An acidic protein surface poses an awkward problem for a binder. Its carboxylates are well solvated by water, so covering them has a cost that hydrogen bonds, salt bridges or nearby nonpolar packing must repay. The site here mixed acidic side chains with aliphatic ones and an arginine, spread over a helix and neighboring strands. It belonged to a hypervirulence associated protein TUDOR domain-containing protein from Dikarya, and the sequence used may be a single domain of that protein.

Target sequence: MPASDSKIEDKHGEPINVGDTVAMKSHGGRQYGEVVDLLTTKEQTDEVGAKNPPKVLYDTQTGHRVWHNPGALVHGTDPTK

The starting binder was a nanobody (VHH) of 126 residues: EVQLVESGGGLVQAGDSLRLSCTASGRTDLINTAAWFRQAPGKEREFVSVIRLRDGSTDYADSVRGRFSISADSAKNTVYLQMNSLKPEDTAVYYCAVSLLSLSPRRLRESDLKHWGQGTQVTVSS

Nothing was measured: all structures were computed, and each outcome came from comparing predicted interfaces. Residues are numbered sequentially along each chain, without an antibody numbering scheme.

The starting nanobody bound mostly through CDR3 in the model. Its S99, L100, L101, K114 and H115 gathered around E47 on the target's helix, while its R107, R109 and D112 faced the strands carrying target D59 and R65. Each trial made one substitution in the running best, initially this starting design.

Trial 1 changed R to Y at position 109, in CDR3. By the model's reckoning, the variant was a weaker binder than the running best. The arginine had formed a salt bridge with target D59, donated a hydrogen bond to the backbone of target G63 and lain against target R65, despite their like charges. Tyrosine kept only the packing on R65. The lost polar contacts were apparently worth more than any relief from repulsion, and R109 stayed.

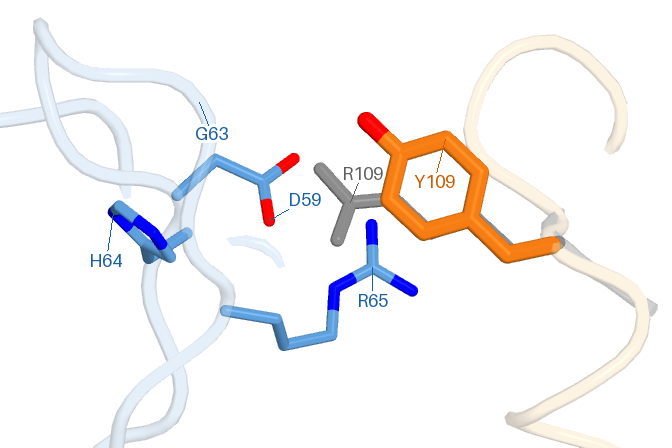
R to Y at binder position 109 near target D59, G63, H64 and R65, with the old side chain in gray, the new one in orange and target residues in blue. Only one of the repeated predictions is pictured each time, with dashes for its possible hydrogen bonds; the description keeps to bonds found in a majority of the models.

Trial 2 put N to G at position 32, in CDR1, and the upshot was a variant predicted to bind the target about as well. The asparagine had only grazed target Q44, and glycine made no lasting contact. So marginal a side chain probably had little to lose. The substitution was not kept.

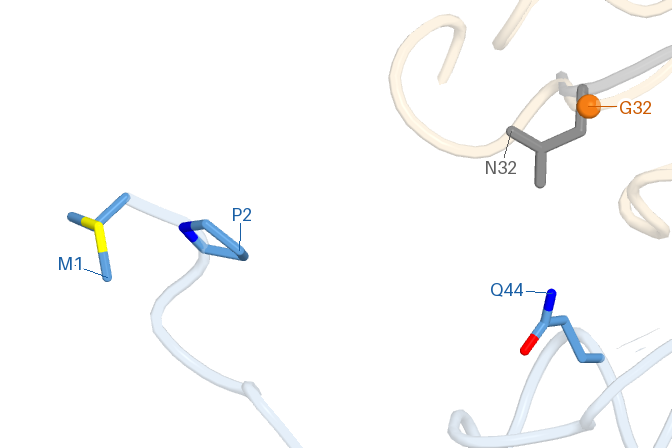
N to G at binder position 32, with target M1, P2 and Q44.

When trial 3 introduced L to R at position 100, in CDR3, the predicted verdict for binding was severe impairment. The leucine had rested against E43 and E47 on the target's helix, with its backbone hydrogen bonded to target Q44 and E47. With arginine, the model could not place the nanobody reliably, so no new contacts could be read. A positive charge might seem suited to these glutamates, but the result suggested that the position needed nonpolar packing. L100 remained.

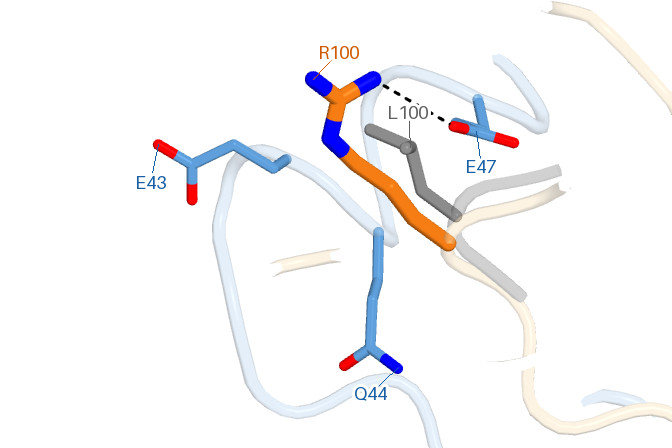
L to R at binder position 100, with target E43, Q44 and E47.

Swapped into the running best in trial 4, N to E at position 32 left predicted binding essentially unaltered. The faint touch on target Q44 disappeared, and glutamate found no stable partner. Since glycine and an acid were both tolerated, this position seemed to lie outside the working interface. N32 was retained.

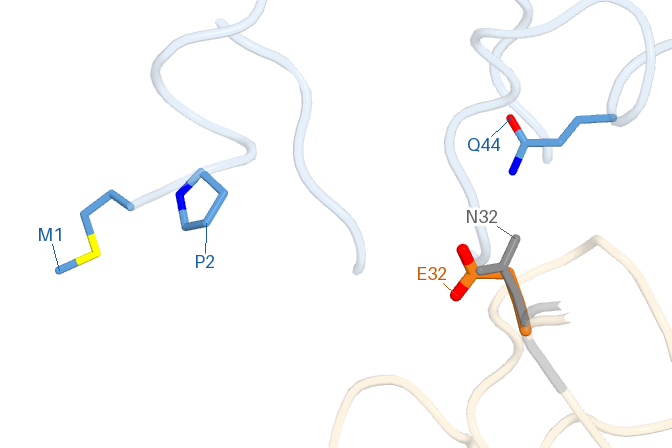
N to E at binder position 32, with target M1, P2 and Q44.

Trial 5 changed R to E at position 54, in CDR2, and the model rated the variant about as good a binder as the running best. Neither side chain held a consistent contact with the target. Even a charge reversal beside an acidic site evidently mattered little at a residue that was not engaged. It was not carried forward.

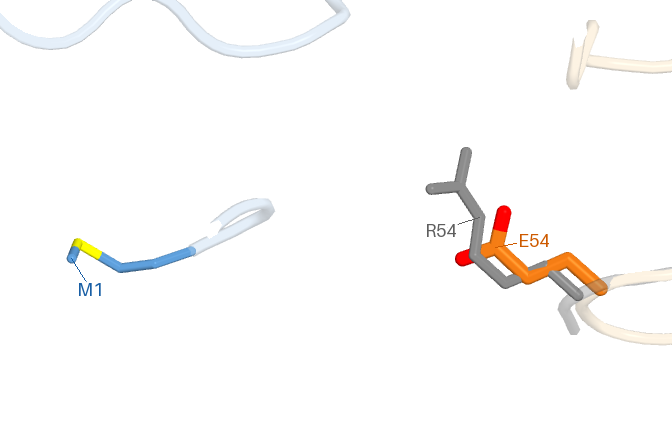
R to E at binder position 54, with target M1.

Trial 6 made the substitution K to L at position 114, in CDR3, and the result was a variant predicted to bind worse. Both residues lay against target E47, so the contacts alone did not explain the difference. Lysine may have offered a favorable charge near the glutamate, although it formed no salt bridge. K114 stayed.

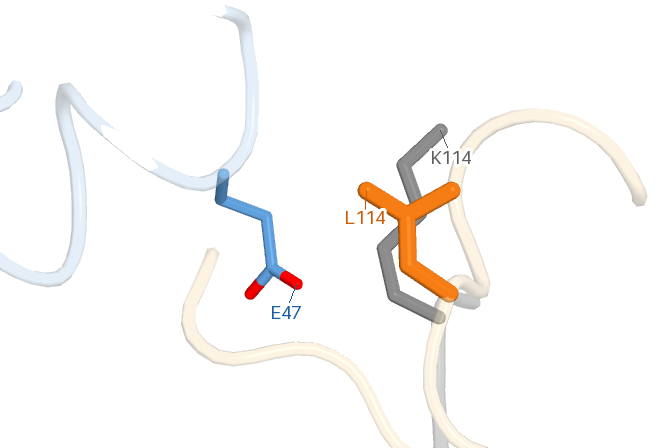
K to L at binder position 114, with target E47.

With H to Y at position 115 in trial 7, the computed verdict for binding was impairment. This CDR3 histidine had hydrogen bonded to target E47, whereas tyrosine hardly reached that residue. Tyrosine can donate a hydrogen bond too, but its longer side chain probably put the donor in the wrong place. H115 was kept.

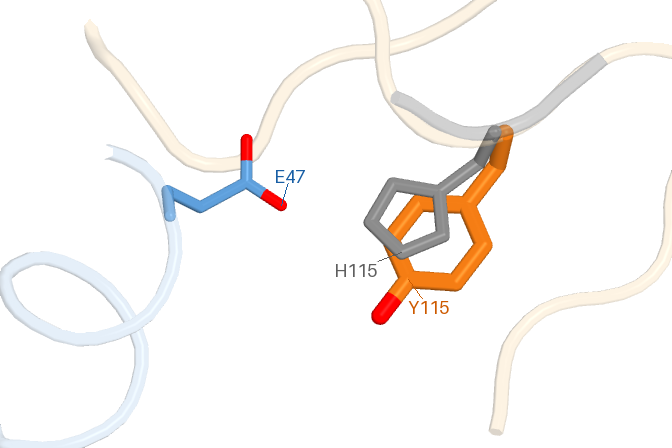
H to Y at binder position 115, with target E47.

In trial 8, D to T at position 112, also in CDR3, weakened predicted binding to the target. The aspartate's salt bridge with target R65 gave way to a hydrogen bond from threonine, and binder L101 lost its packing on target V48. A neutral hydroxyl seemed a poor stand-in for a carboxylate opposite the arginine. D112 remained.

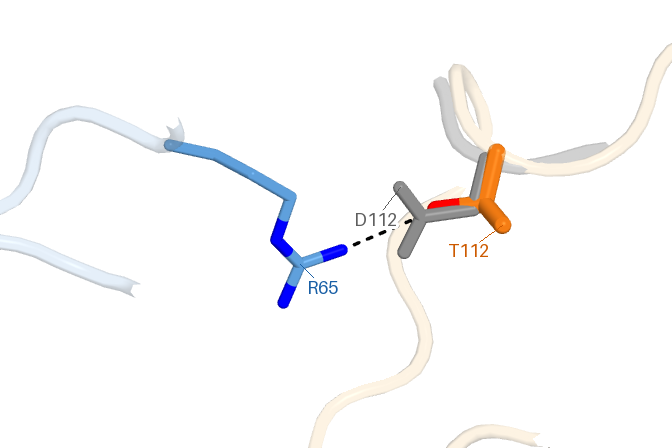
D to T at binder position 112, with target R65.

Trial 9 changed S to Q at position 99, in CDR3. As the model judged it, this variant was a far weaker binder than the running best. Glutamine hydrogen bonded to target E47 just as serine had, but the surroundings suffered. Binder L100 lost its backbone hydrogen bond to E47, binder L101 left target V48, and binder R109 lost its salt bridge with target D59. A new salt bridge between binder R54 and target D37 did not compensate. The longer side chain probably pushed the loop out of position, and S99 stayed.

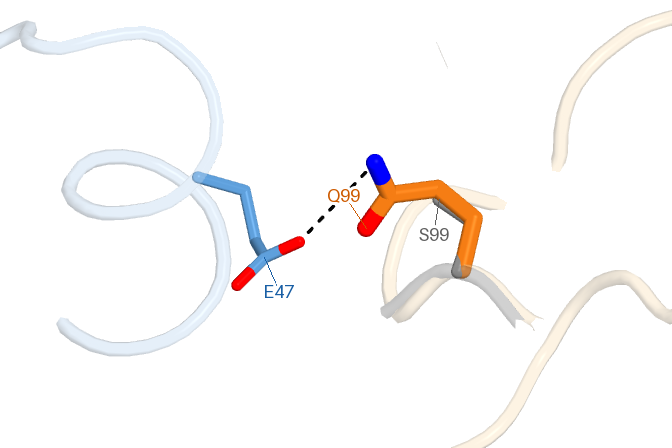
S to Q at binder position 99, with target E47.

Trial 10 brought R to N at position 107, in CDR3, and the upshot was better predicted binding. The arginine had packed against target E34, V36 and D59 and formed a salt bridge with D59, but it had also placed its charge near target R65. Asparagine preserved the packing on V36 and the backbone hydrogen bond to R65, while neighboring binder R106 gained a salt bridge with target E34. That new pairing and the reduced crowding of positive charge plausibly outweighed the lost contacts. This variant became the running best.

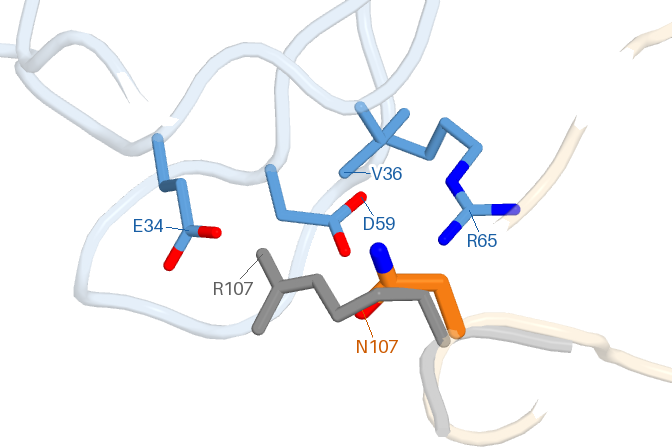
R to N at binder position 107, with target E34, V36, D59 and R65.

When trial 11 introduced L to Q at position 100, the predicted verdict was a large impairment relative to the new running best. Leucine's packing on target E43 and E47 and its backbone hydrogen bonds gave way to a complex that the model could not settle with confidence. Glutamine is neutral and close to leucine in size, which pointed to polarity as the likely trouble. The substitution was discarded.

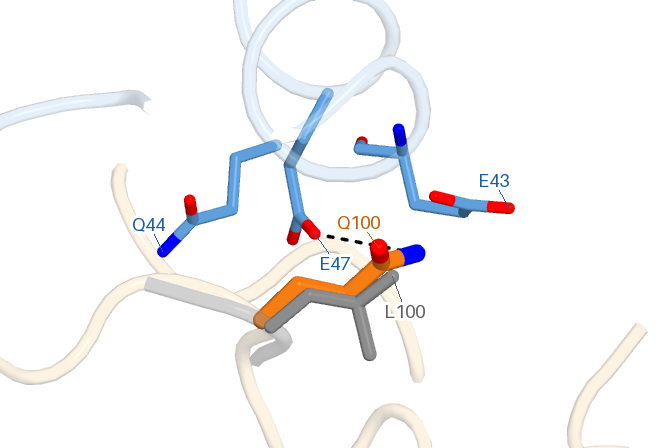
L to Q at binder position 100, with target E43, Q44 and E47.

Swapped into the running best in trial 12, L to V at position 101, in CDR3, impaired predicted binding. Leucine had packed on target E47 and V48, and valine added target L39, Q44 and L57 to these. Elsewhere, binder R54 and S102 gained a salt bridge and packing, respectively, with target D37, and binder L103 moved from target V36 to R65. Binder L100, however, lost its packing on target E43 and its backbone hydrogen bond to Q44. The shorter, branched residue seemed to reseat the loop at the expense of position 100, so wider contact did not mean a better fit. L101 stayed.

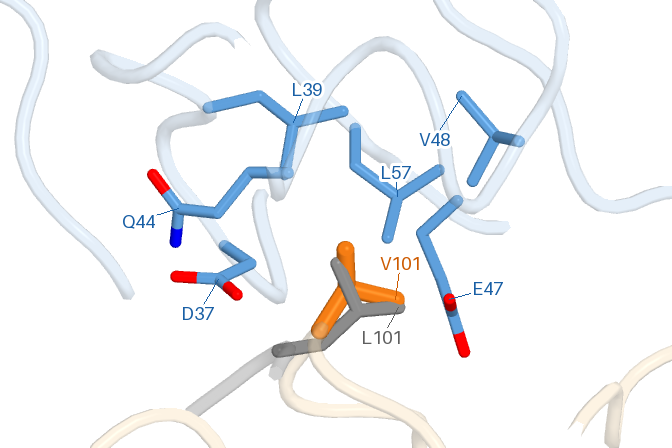
L to V at binder position 101, with target D37, L39, Q44, E47, V48 and L57.

Trial 13 changed L to T at position 100, and by the model's estimate the variant was a much weaker binder than the running best. Once again, no dependable binding arrangement emerged. Threonine is small and partly polar, and probably could not cover target E43 and E47 as leucine had. It was not kept.

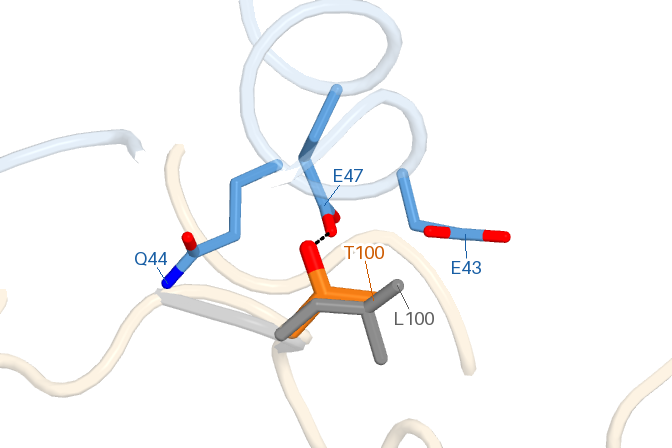
L to T at binder position 100, with target E43, Q44 and E47.

Trial 14 made the substitution R to L at position 109, and the result was a variant predicted to bind far worse. Like tyrosine earlier, leucine stayed against target R65 but lost the salt bridge with D59 and the hydrogen bond to the G63 backbone. Binder L101 also traded target V48 for Q44, and binder L103 came off target V36. Both replacements suggested that the arginine's charged tip anchored this part of the loop. R109 remained.

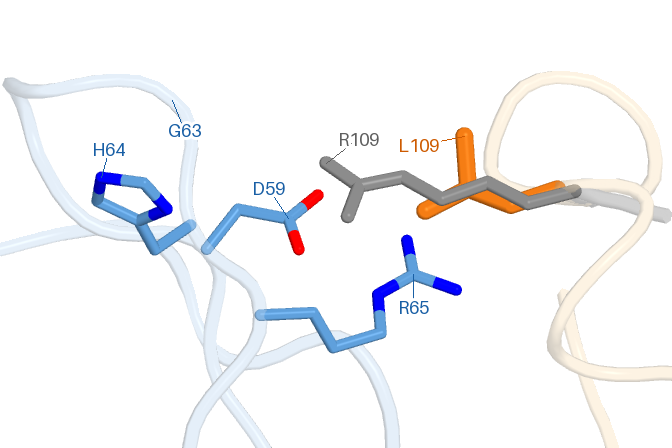
R to L at binder position 109, with target D59, G63, H64 and R65.

With L to F at position 100 in trial 15, the computed verdict for binding was improvement. Phenylalanine preserved the packing on target E43 and E47 and the backbone hydrogen bonds to Q44 and E47, while binder L101 gained contact with target Q44. The broad ring probably covered the nonpolar stems of the glutamates more fully, which fitted the poor showing of arginine, glutamine and threonine. F100 joined N107 in the running best.

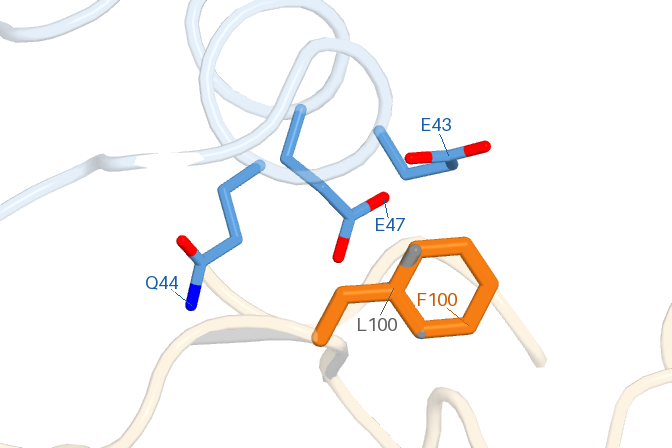
L to F at binder position 100, with target E43, Q44 and E47.

In trial 16, S to L at position 104, in CDR3, boosted predicted binding to the target. Serine had made no sustained contact, whereas leucine reached V18 in a target loop. Binder L101 gave up its contact with target Q44, but the new hydrophobic pairing apparently more than made up for it. The substitution was carried forward.

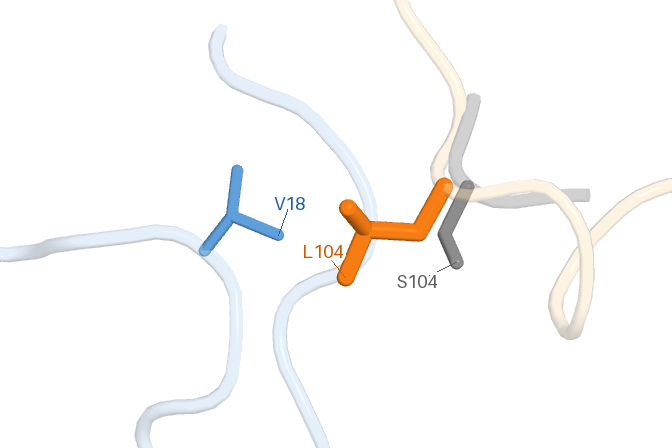
S to L at binder position 104, with target V18.

The best design overall combined L to F at position 100, S to L at position 104 and R to N at position 107. It was predicted to bind far better than the starting nanobody, and its interface was modelled with confidence.

Final sequence: EVQLVESGGGLVQAGDSLRLSCTASGRTDLINTAAWFRQAPGKEREFVSVIRLRDGSTDYADSVRGRFSISADSAKNTVYLQMNSLKPEDTAVYYCAVSFLSLLPRNLRESDLKHWGQGTQVTVSS

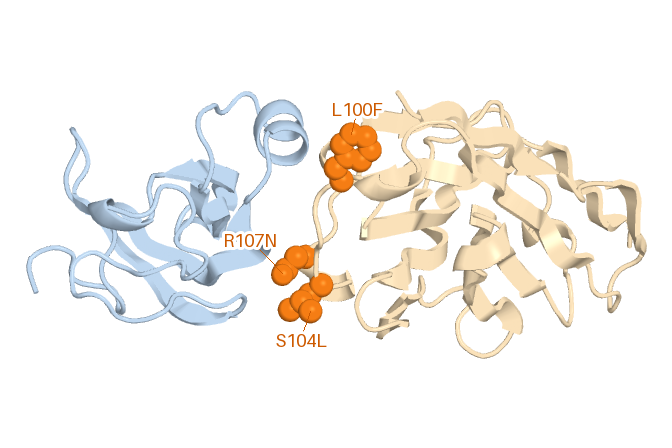
The whole final complex, with the target in pale blue, the binder in pale orange and the side chains that differ from the start as orange spheres.

Taken together, the predictions favored a CDR3 that laid nonpolar side chains across this acidic site and placed its charges selectively. At the target's helix, they favored a large hydrophobe at binder position 100 against E43 and E47, with phenylalanine ahead of leucine, and leucine at 101 against V48. Target E47 was best served by a small hydrogen bonding serine at 99, lysine at 114 and histidine at 115. On the strands, the preferred binder residues were R109 for target D59 and G63, D112 for target R65, and a neutral asparagine at 107, which accompanied the pairing of binder R106 with target E34. Leucine at 104 extended the interface to target V18.

The predictions argued against polar or charged residues at binder position 100, a longer side chain at 99, valine at 101, and removing the charges at 109, 112 or 114. Tyrosine was also disfavored at 115, while the substitutions tried at 32 and 54 offered no predicted gain.